Interviewer: The target is an AfsR/SARP family transcriptional regulator from Trebonia sp.

Target sequence: MTAWRDEREIQAGQPRQLAVLGMLATRANRVVSRGELVDAVWGEEPPATAEGGIYTYVAGLRRALEPDRPRRAPDRPRRAPARVLVSAGGGYMLRLDPGCLDAGVFEQRLSQARDSRVAGDAAAAERAVTEALALWRGLPFAGVPGPFAEAERHRLGELRTGAAEDRADLLLMLGRAAEAVPELTALVAAHP

Starting nanobody, numbered sequentially: QVQLQESGGGLVQAGGSLRVSCAASGRYTGFLNMAWFRQAPGKEREFLAAMDYVGFTDYGDSVRGRFTISRDYAKNSVDLQLDGLRPEDTAVYYCAATYFGFNVANPESYSYWGQGTQVTVSS

The predicted pose of the binder on its target:
Amino acid sequence: MTAWRDEREIQAGQPRQLAVLGMLATRANRVVSRGELVDAVWGEEPPATAEGGIYTYVAGLRRALEPDRPRRAPDRPRRAPARVLVSAGGGYMLRLDPGCLDAGVFEQRLSQARDSRVAGDAAAAERAVTEALALWRGLPFAGVPGPFAEAERHRLGELRTGAAEDRADLLLMLGRAAEAVPELTALVAAHP
Amino acid sequence: QVQLQESGGGLVQAGGSLRVSCAASGRYTGFLNMAWFRQAPGKEREFLAAMDYVGFTDYGDSVRGRFTISRDYAKNSVDLQLDGLRPEDTAVYYCAATYFGFNVANPESYSYWGQGTQVTVSS
């Protein structure tokens, strides 16, 4: 499960709340300081209320990430704090299962494609790149404000473009030029 | 086809300093999240420091305050400054990189690895 999918599933939240989630997810299982979150959302010109805003956004994220946590009877302690989003050391940490943390499937497919191409198996390389591109499910961080989200959108877009270029090259190597035409046309439109 | 090349290892006296560098080559290397690990004989790889592609850093507890990760844009490298070296810092130092690492301290999060550079700290 990629950060794109999790973030898309929670897109109903406030835009800045999504920026906080994106920063925490990108650095999952590590404490992200309040200052780092302020920087990720607002950059160098945060409002005076930025840290209070972070607190509010984290509270909203906790509710969204644990929606089936009803308040118990008045004389019982509240359910334990969110297992997924914890406070620690002057900041916050998003906890993800270890399996989700190693899920770089797009990158794994591109690595497989590279290895296949070096071994001279262009057909296997093309299949791996095609599988990598098929993981793309819309625009990551769409509508998410702040300098971190802007940088991440640009990076992910460039990496996708590189994979599309690799696929087109592989199709040409395989003598499948007609299949490469739509890909090359789209690349020219995006990069005149 | 990302390739990582470490340099700057060597022999140094206790209390001394070294700078190890990791040059990344290939396409889109400016979008890599980079990290340094080390491995002493008979030990597991130990996380030292990471820098994501926008410059955010993280450090392992054992080296916080002594080691500093930085990016050298002129050399297109990510460097680790090793200060206050002790004999127990003797290890092979590895550069690692990935585009989508979510647990920077876990070596399995990294898709690309250098061959390592030996750092030896004598008493």

Designer: All structures and binding outcomes here are computational estimates, and none has been measured.

Interviewer: How does binding shift, if at all, with L32→N + V54→A + A105→D?

Designer: Predicted binding shifts upward. In CDR1, N32 rests against the target's R155, where leucine made no steady contact, although the binder's F31 loses its packing there. In CDR2, A54 grazes the target's F148 and A151, while D105 in CDR3 has no steady partner. The binder's R27 also gains a salt bridge to the target's D169. No change can be credited alone, and all three enter the template, our best design so far.

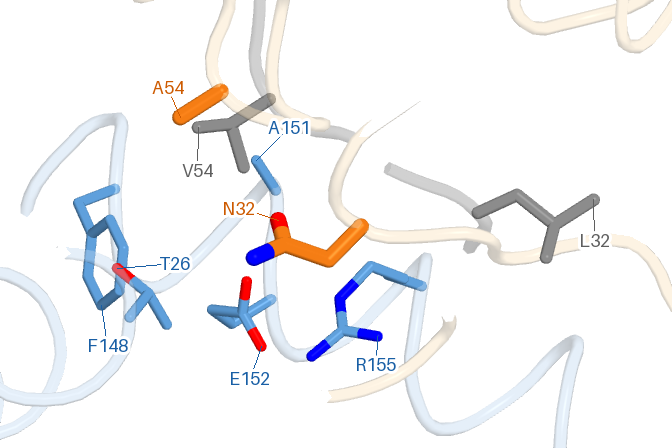
L32→N + V54→A near the target's R155, F148 and A151, old binder overlaid on the new pose, with old side chains gray, new ones orange and target residues blue. Throughout, dashed lines are the polar contacts of just the one model drawn; some don't hold up in repeat predictions, and the text doesn't count them.

Interviewer: Is complex formation favoured or disfavoured by Y28→F + T98→A?

Designer: Strongly disfavoured in the prediction, with no reliable pose, so the template stands. Y28 in CDR1 hydrogen-bonds to the target's D166, and T98 in CDR3 to its E107. Both changes remove a hydroxyl that pairs with a carboxylate, so either could be responsible.

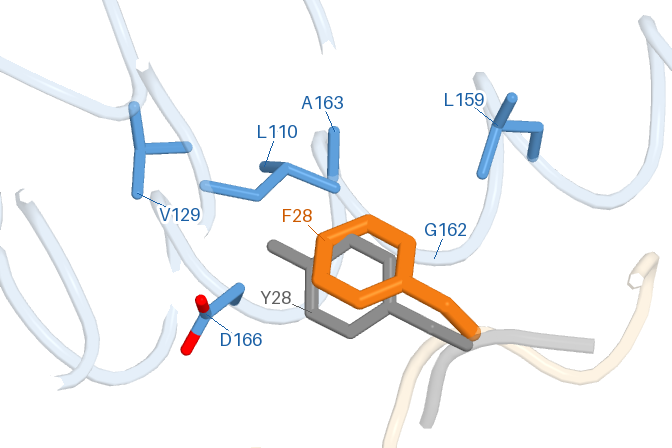
Y28→F overlaid on the earlier pose, near the target's L110, G162, A163 and D166.

Interviewer: Does G30→A + N103→G weaken or strengthen binding?

Designer: It strengthens predicted binding, and both changes join the template. A30 in CDR1 keeps glycine's backbone hydrogen bond to the target's R155 and adds packing against R155 and L159. In CDR3, N103 only brushed the target, whereas G103 forms a backbone-to-backbone hydrogen bond with its T26. The added methyl may fill a small gap, and glycine's flexibility may let the loop approach more closely.

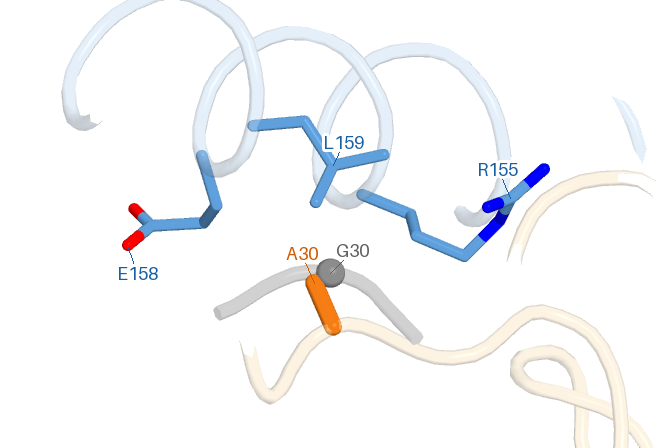
G30→A beside the target's R155, E158 and L159.

Interviewer: Is it true that Y53→W + G101→L + G103→P would leave binding unaffected?

Designer: No, predicted binding drops sharply, and the template stays. W53 in CDR2 still packs against the target's A151 and R155, but trades a hydrogen bond to H154 for one to A151's backbone. L101 in CDR3 makes only glancing contact. P103 loses the bond to the target's T26, plausibly because proline has no amide hydrogen and restricts the backbone.

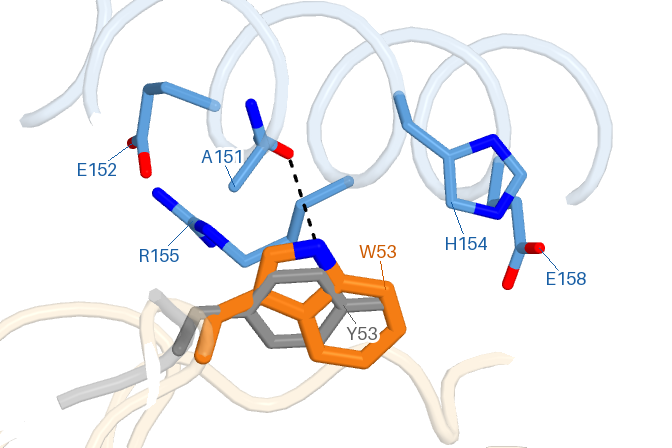
Y53→W beside the target's A151, H154 and R155.

Interviewer: Does Y28→F + F102→L bind more tightly than the template?

Designer: No, far less tightly in the prediction, which finds no dependable pose. The template's Y28 hydrogen-bonds to the target's D166 and the backbone of G162 and A163, while F102 in CDR3 lies against its A25 and L96. Leucine keeps that position nonpolar, so I suspect the missing hydroxyl. Neither change is kept.

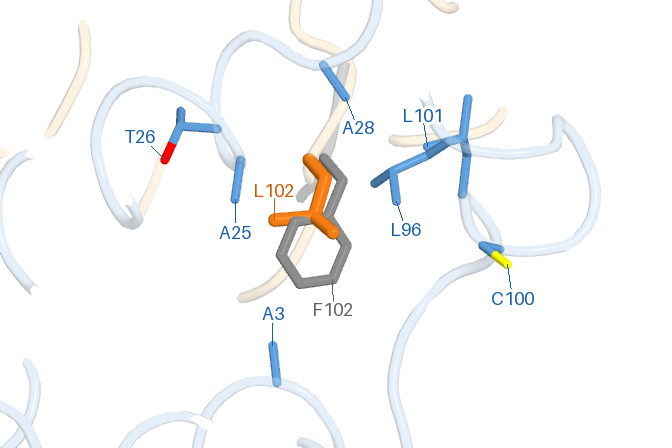
F102→L overlaid on the earlier pose, near the target's A25, T26 and L96.

Interviewer: Which way does binding move with R27→K + F31→L + F102→L?

Designer: Upward, by the prediction, making this the new template. K27 in CDR1 keeps the salt bridge to the target's D166 but not to E165. L31, like phenylalanine, only skims its R155. L102 retains the target's A25 and L96 and adds T26. These contacts don't clearly explain the gain, but leucine is tolerated at 102, which points further to Y28→F in the previous step.

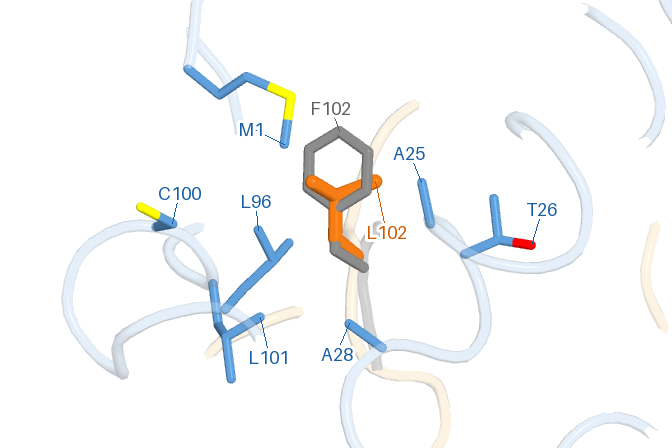
F102→L beside the target's A25, T26 and L96.

Interviewer: Would S109→D + Y110→G favour or disfavour the complex?

Designer: The prediction heavily disfavours it and gives no trustworthy pose, so both CDR3 changes are discarded. S109 hydrogen-bonds to the backbone of the target's L101. Aspartate cannot donate that bond and would bring negative charge near the target's D102. The binder's Y110 has no steady target contact, but glycine there could loosen the loop.

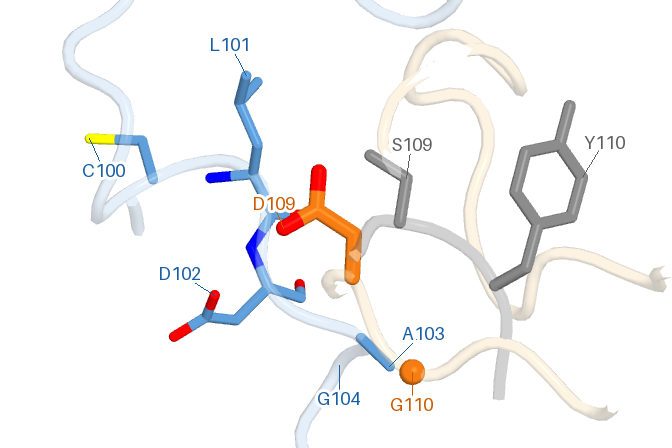
S109→D + Y110→G overlaid on the earlier pose, near the target's L101, D102 and A103.

Interviewer: Is binding weakened or strengthened by Y28→F + G103→A?

Designer: Greatly weakened in the model, with no credible pose, and the template holds. Again the hydroxyl facing the target's D166 is gone. Alanine at 103 could also disfavour the backbone shape that reaches the target's T26, though this pairing cannot show that.

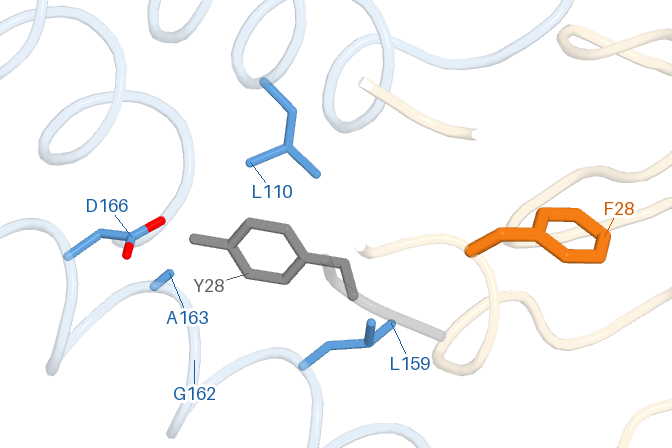
Y28→F overlaid on the earlier pose, near the target's L159, G162, A163 and D166.

Interviewer: Would binding be unaffected by N32→L + L102→F + V104→A?

Designer: No, predicted binding falls steeply and the pose becomes uncertain, so nothing carries forward. Two changes restore starting residues, replacing N32 against the target's R155 and L102 against its A25, T26 and L96. The third shortens V104 in CDR3, which packs on the target's R27 and bonds to T26 through its backbone. Lost packing may matter, but the effects cannot be separated.

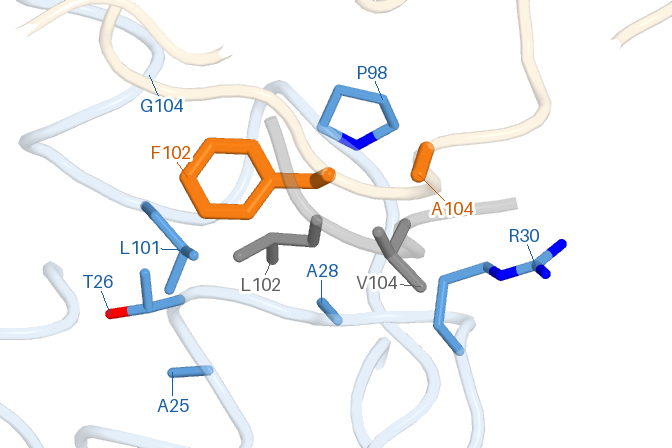
L102→F + V104→A near the target's A25, T26, A28 and R30.

Interviewer: Is Y59→S + Y99→F + G103→R a tighter binder than the template?

Designer: No, it is predicted to be much weaker and is set aside. In CDR2, S59 loses the backbone hydrogen bond to the target's R30. In CDR3, F99 keeps its backbone bonds to the target's E107 and R155 but no longer packs against F106 and L110. R103 touches the target's L101 and gives up the T26 bond, again suggesting that glycine suits this spot.

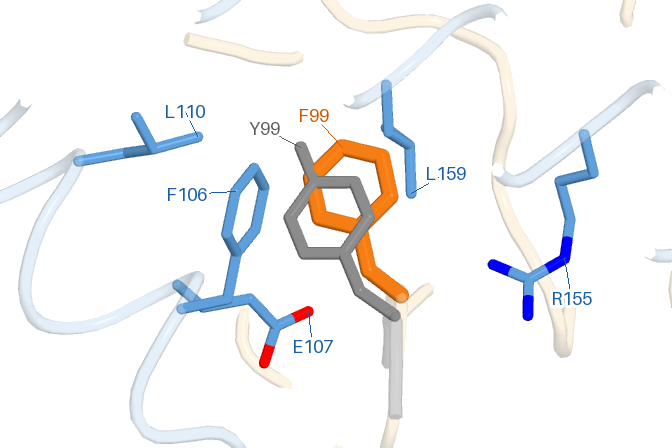
Y99→F among the target's F106, E107, L110, R155 and L159.

Interviewer: What shift in binding comes with Y28→F + Y112→R?

Designer: A large predicted drop, without a reliable pose, so the template remains. Y112 in CDR3 packs against the target's E107, and although arginine might pair with that acid, no benefit appears. Every variant with F28 has lost its pose, which implicates the tyrosine hydroxyl, though that change never comes alone.

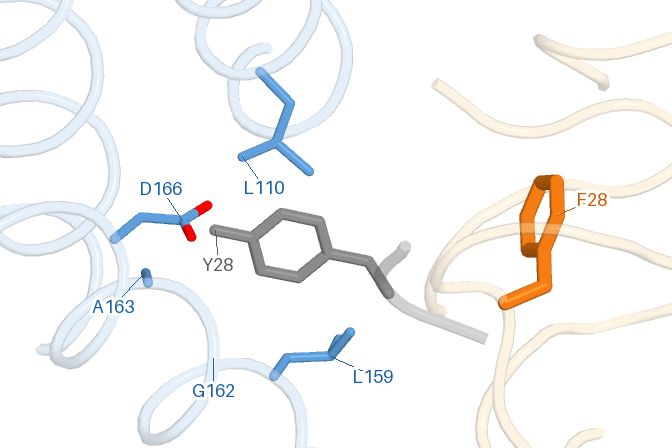
Y28→F overlaid on the earlier pose, beside the target's L110, A163 and D166.

Interviewer: Is the complex favoured or disfavoured with L31→D + N32→Y + Y99→Q?

Designer: Strongly disfavoured computationally, with no convincing pose, and the template is unchanged. Glutamine removes the ring lying against the target's F106, L110 and L159. Tyrosine at 32 may crowd its R155, while D31 could bring negative charge near its E158. Any of these might contribute.

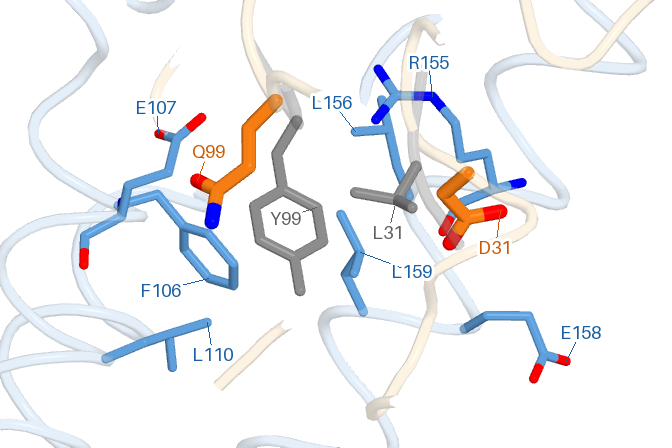
Y99→Q + L31→D overlaid on the earlier pose, near the target's F106, L110, R155 and L159.

Interviewer: Does K27→N + A30→P + F56→L strengthen or weaken binding?

Designer: It weakens predicted binding considerably and is not adopted. Neutral N27 loses the salt bridge to the target's D166. P30 still packs against the target, but the neighbouring Y28 loses its bonds to the target's backbone. In CDR2, L56 keeps the target's M23 and picks up its R27, but leaves D39, A40 and F148, suggesting leucine is too small to span that patch.

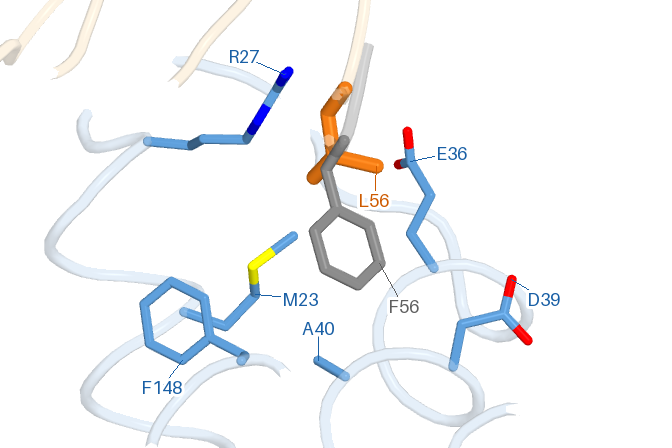
F56→L near the target's M23, R27, D39, A40 and F148.

Interviewer: Is it true that F100→S + G101→R + L102→W makes no difference to binding?

Designer: No, computed binding drops a long way and the pose moves, so the template stays. F100 in CDR3 nestles among the target's F106, W136, L156 and L159, whereas serine makes no steady contact. W102 moves to the target's A28 and P98. R101 gains salt bridges to its E107 and E152 but sits near the positive R155. The new charge pairs apparently cannot offset the losses.

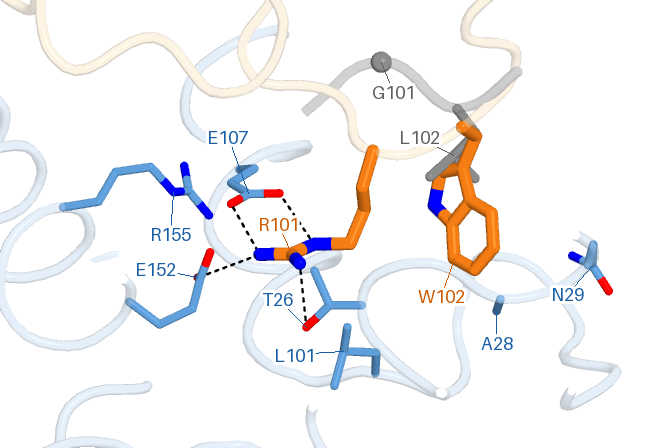
L102→W + G101→R near the target's A28, E107, E152 and R155, old binder overlaid on the new pose.

Interviewer: Does Y59→F + Y99→V + Y110→I bind more tightly than the template?

Designer: No, much less tightly in the prediction, so it is dropped. F59 loses the backbone bond to the target's R30, and I110 has no steady contact, like the tyrosine it replaces. V99 no longer reaches the target's F106, L110 or L159, and the binder's positions 98 to 100 all lose their hydrogen bonds to E107. The large ring may help seat that whole stretch.

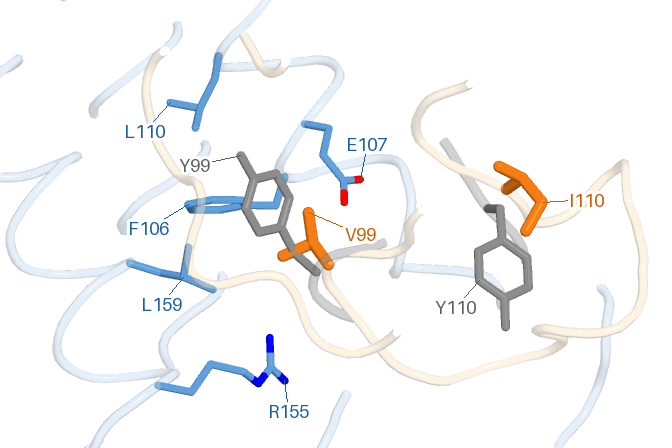
Y99→V + Y110→I, shown with the target's F106, E107, L110, R155 and L159.

Interviewer: Which design is best overall?

Designer: The template from the sixth step, carrying R27→K + G30→A + F31→L + L32→N + V54→A + F102→L + N103→G + A105→D. It has a confidently modelled interface and far better predicted binding than the start.

Final sequence: QVQLQESGGGLVQAGGSLRVSCAASGKYTALNNMAWFRQAPGKEREFLAAMDYAGFTDYGDSVRGRFTISRDYAKNSVDLQLDGLRPEDTAVYYCAATYFGLGVDNPESYSYWGQGTQVTVSS

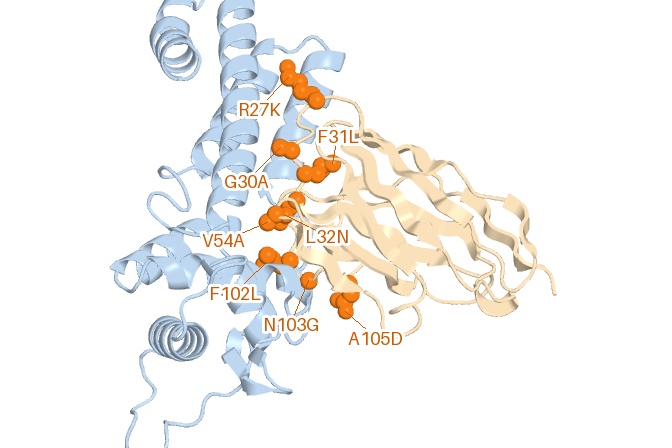
The final complex, target pale blue and binder pale orange, with side chains that differ from the start as orange spheres.

Interviewer: What does this target want from a binder?

Designer: The changes came in groups, so each preference is an inference. The predictions favour large aromatics on the target's nonpolar patches: the binder's Y99 and F100 around F106 and L159, and F56 against M23 and F148. They also favour tyrosine at 28, bonding to the target's D166, with a positive residue at 27 beside it.

Compact residues suit the rest: the binder's A30 and N32 at the target's R155, and L102, G103 and V104 along its T26. Hydroxyls at 98 and 109 supply hydrogen bonds to the target's E107 and L101 backbone.

Avoid removing those hydroxyls, especially at 28, shrinking the aromatic anchors, or putting bulky or rigid residues at 101 and 103.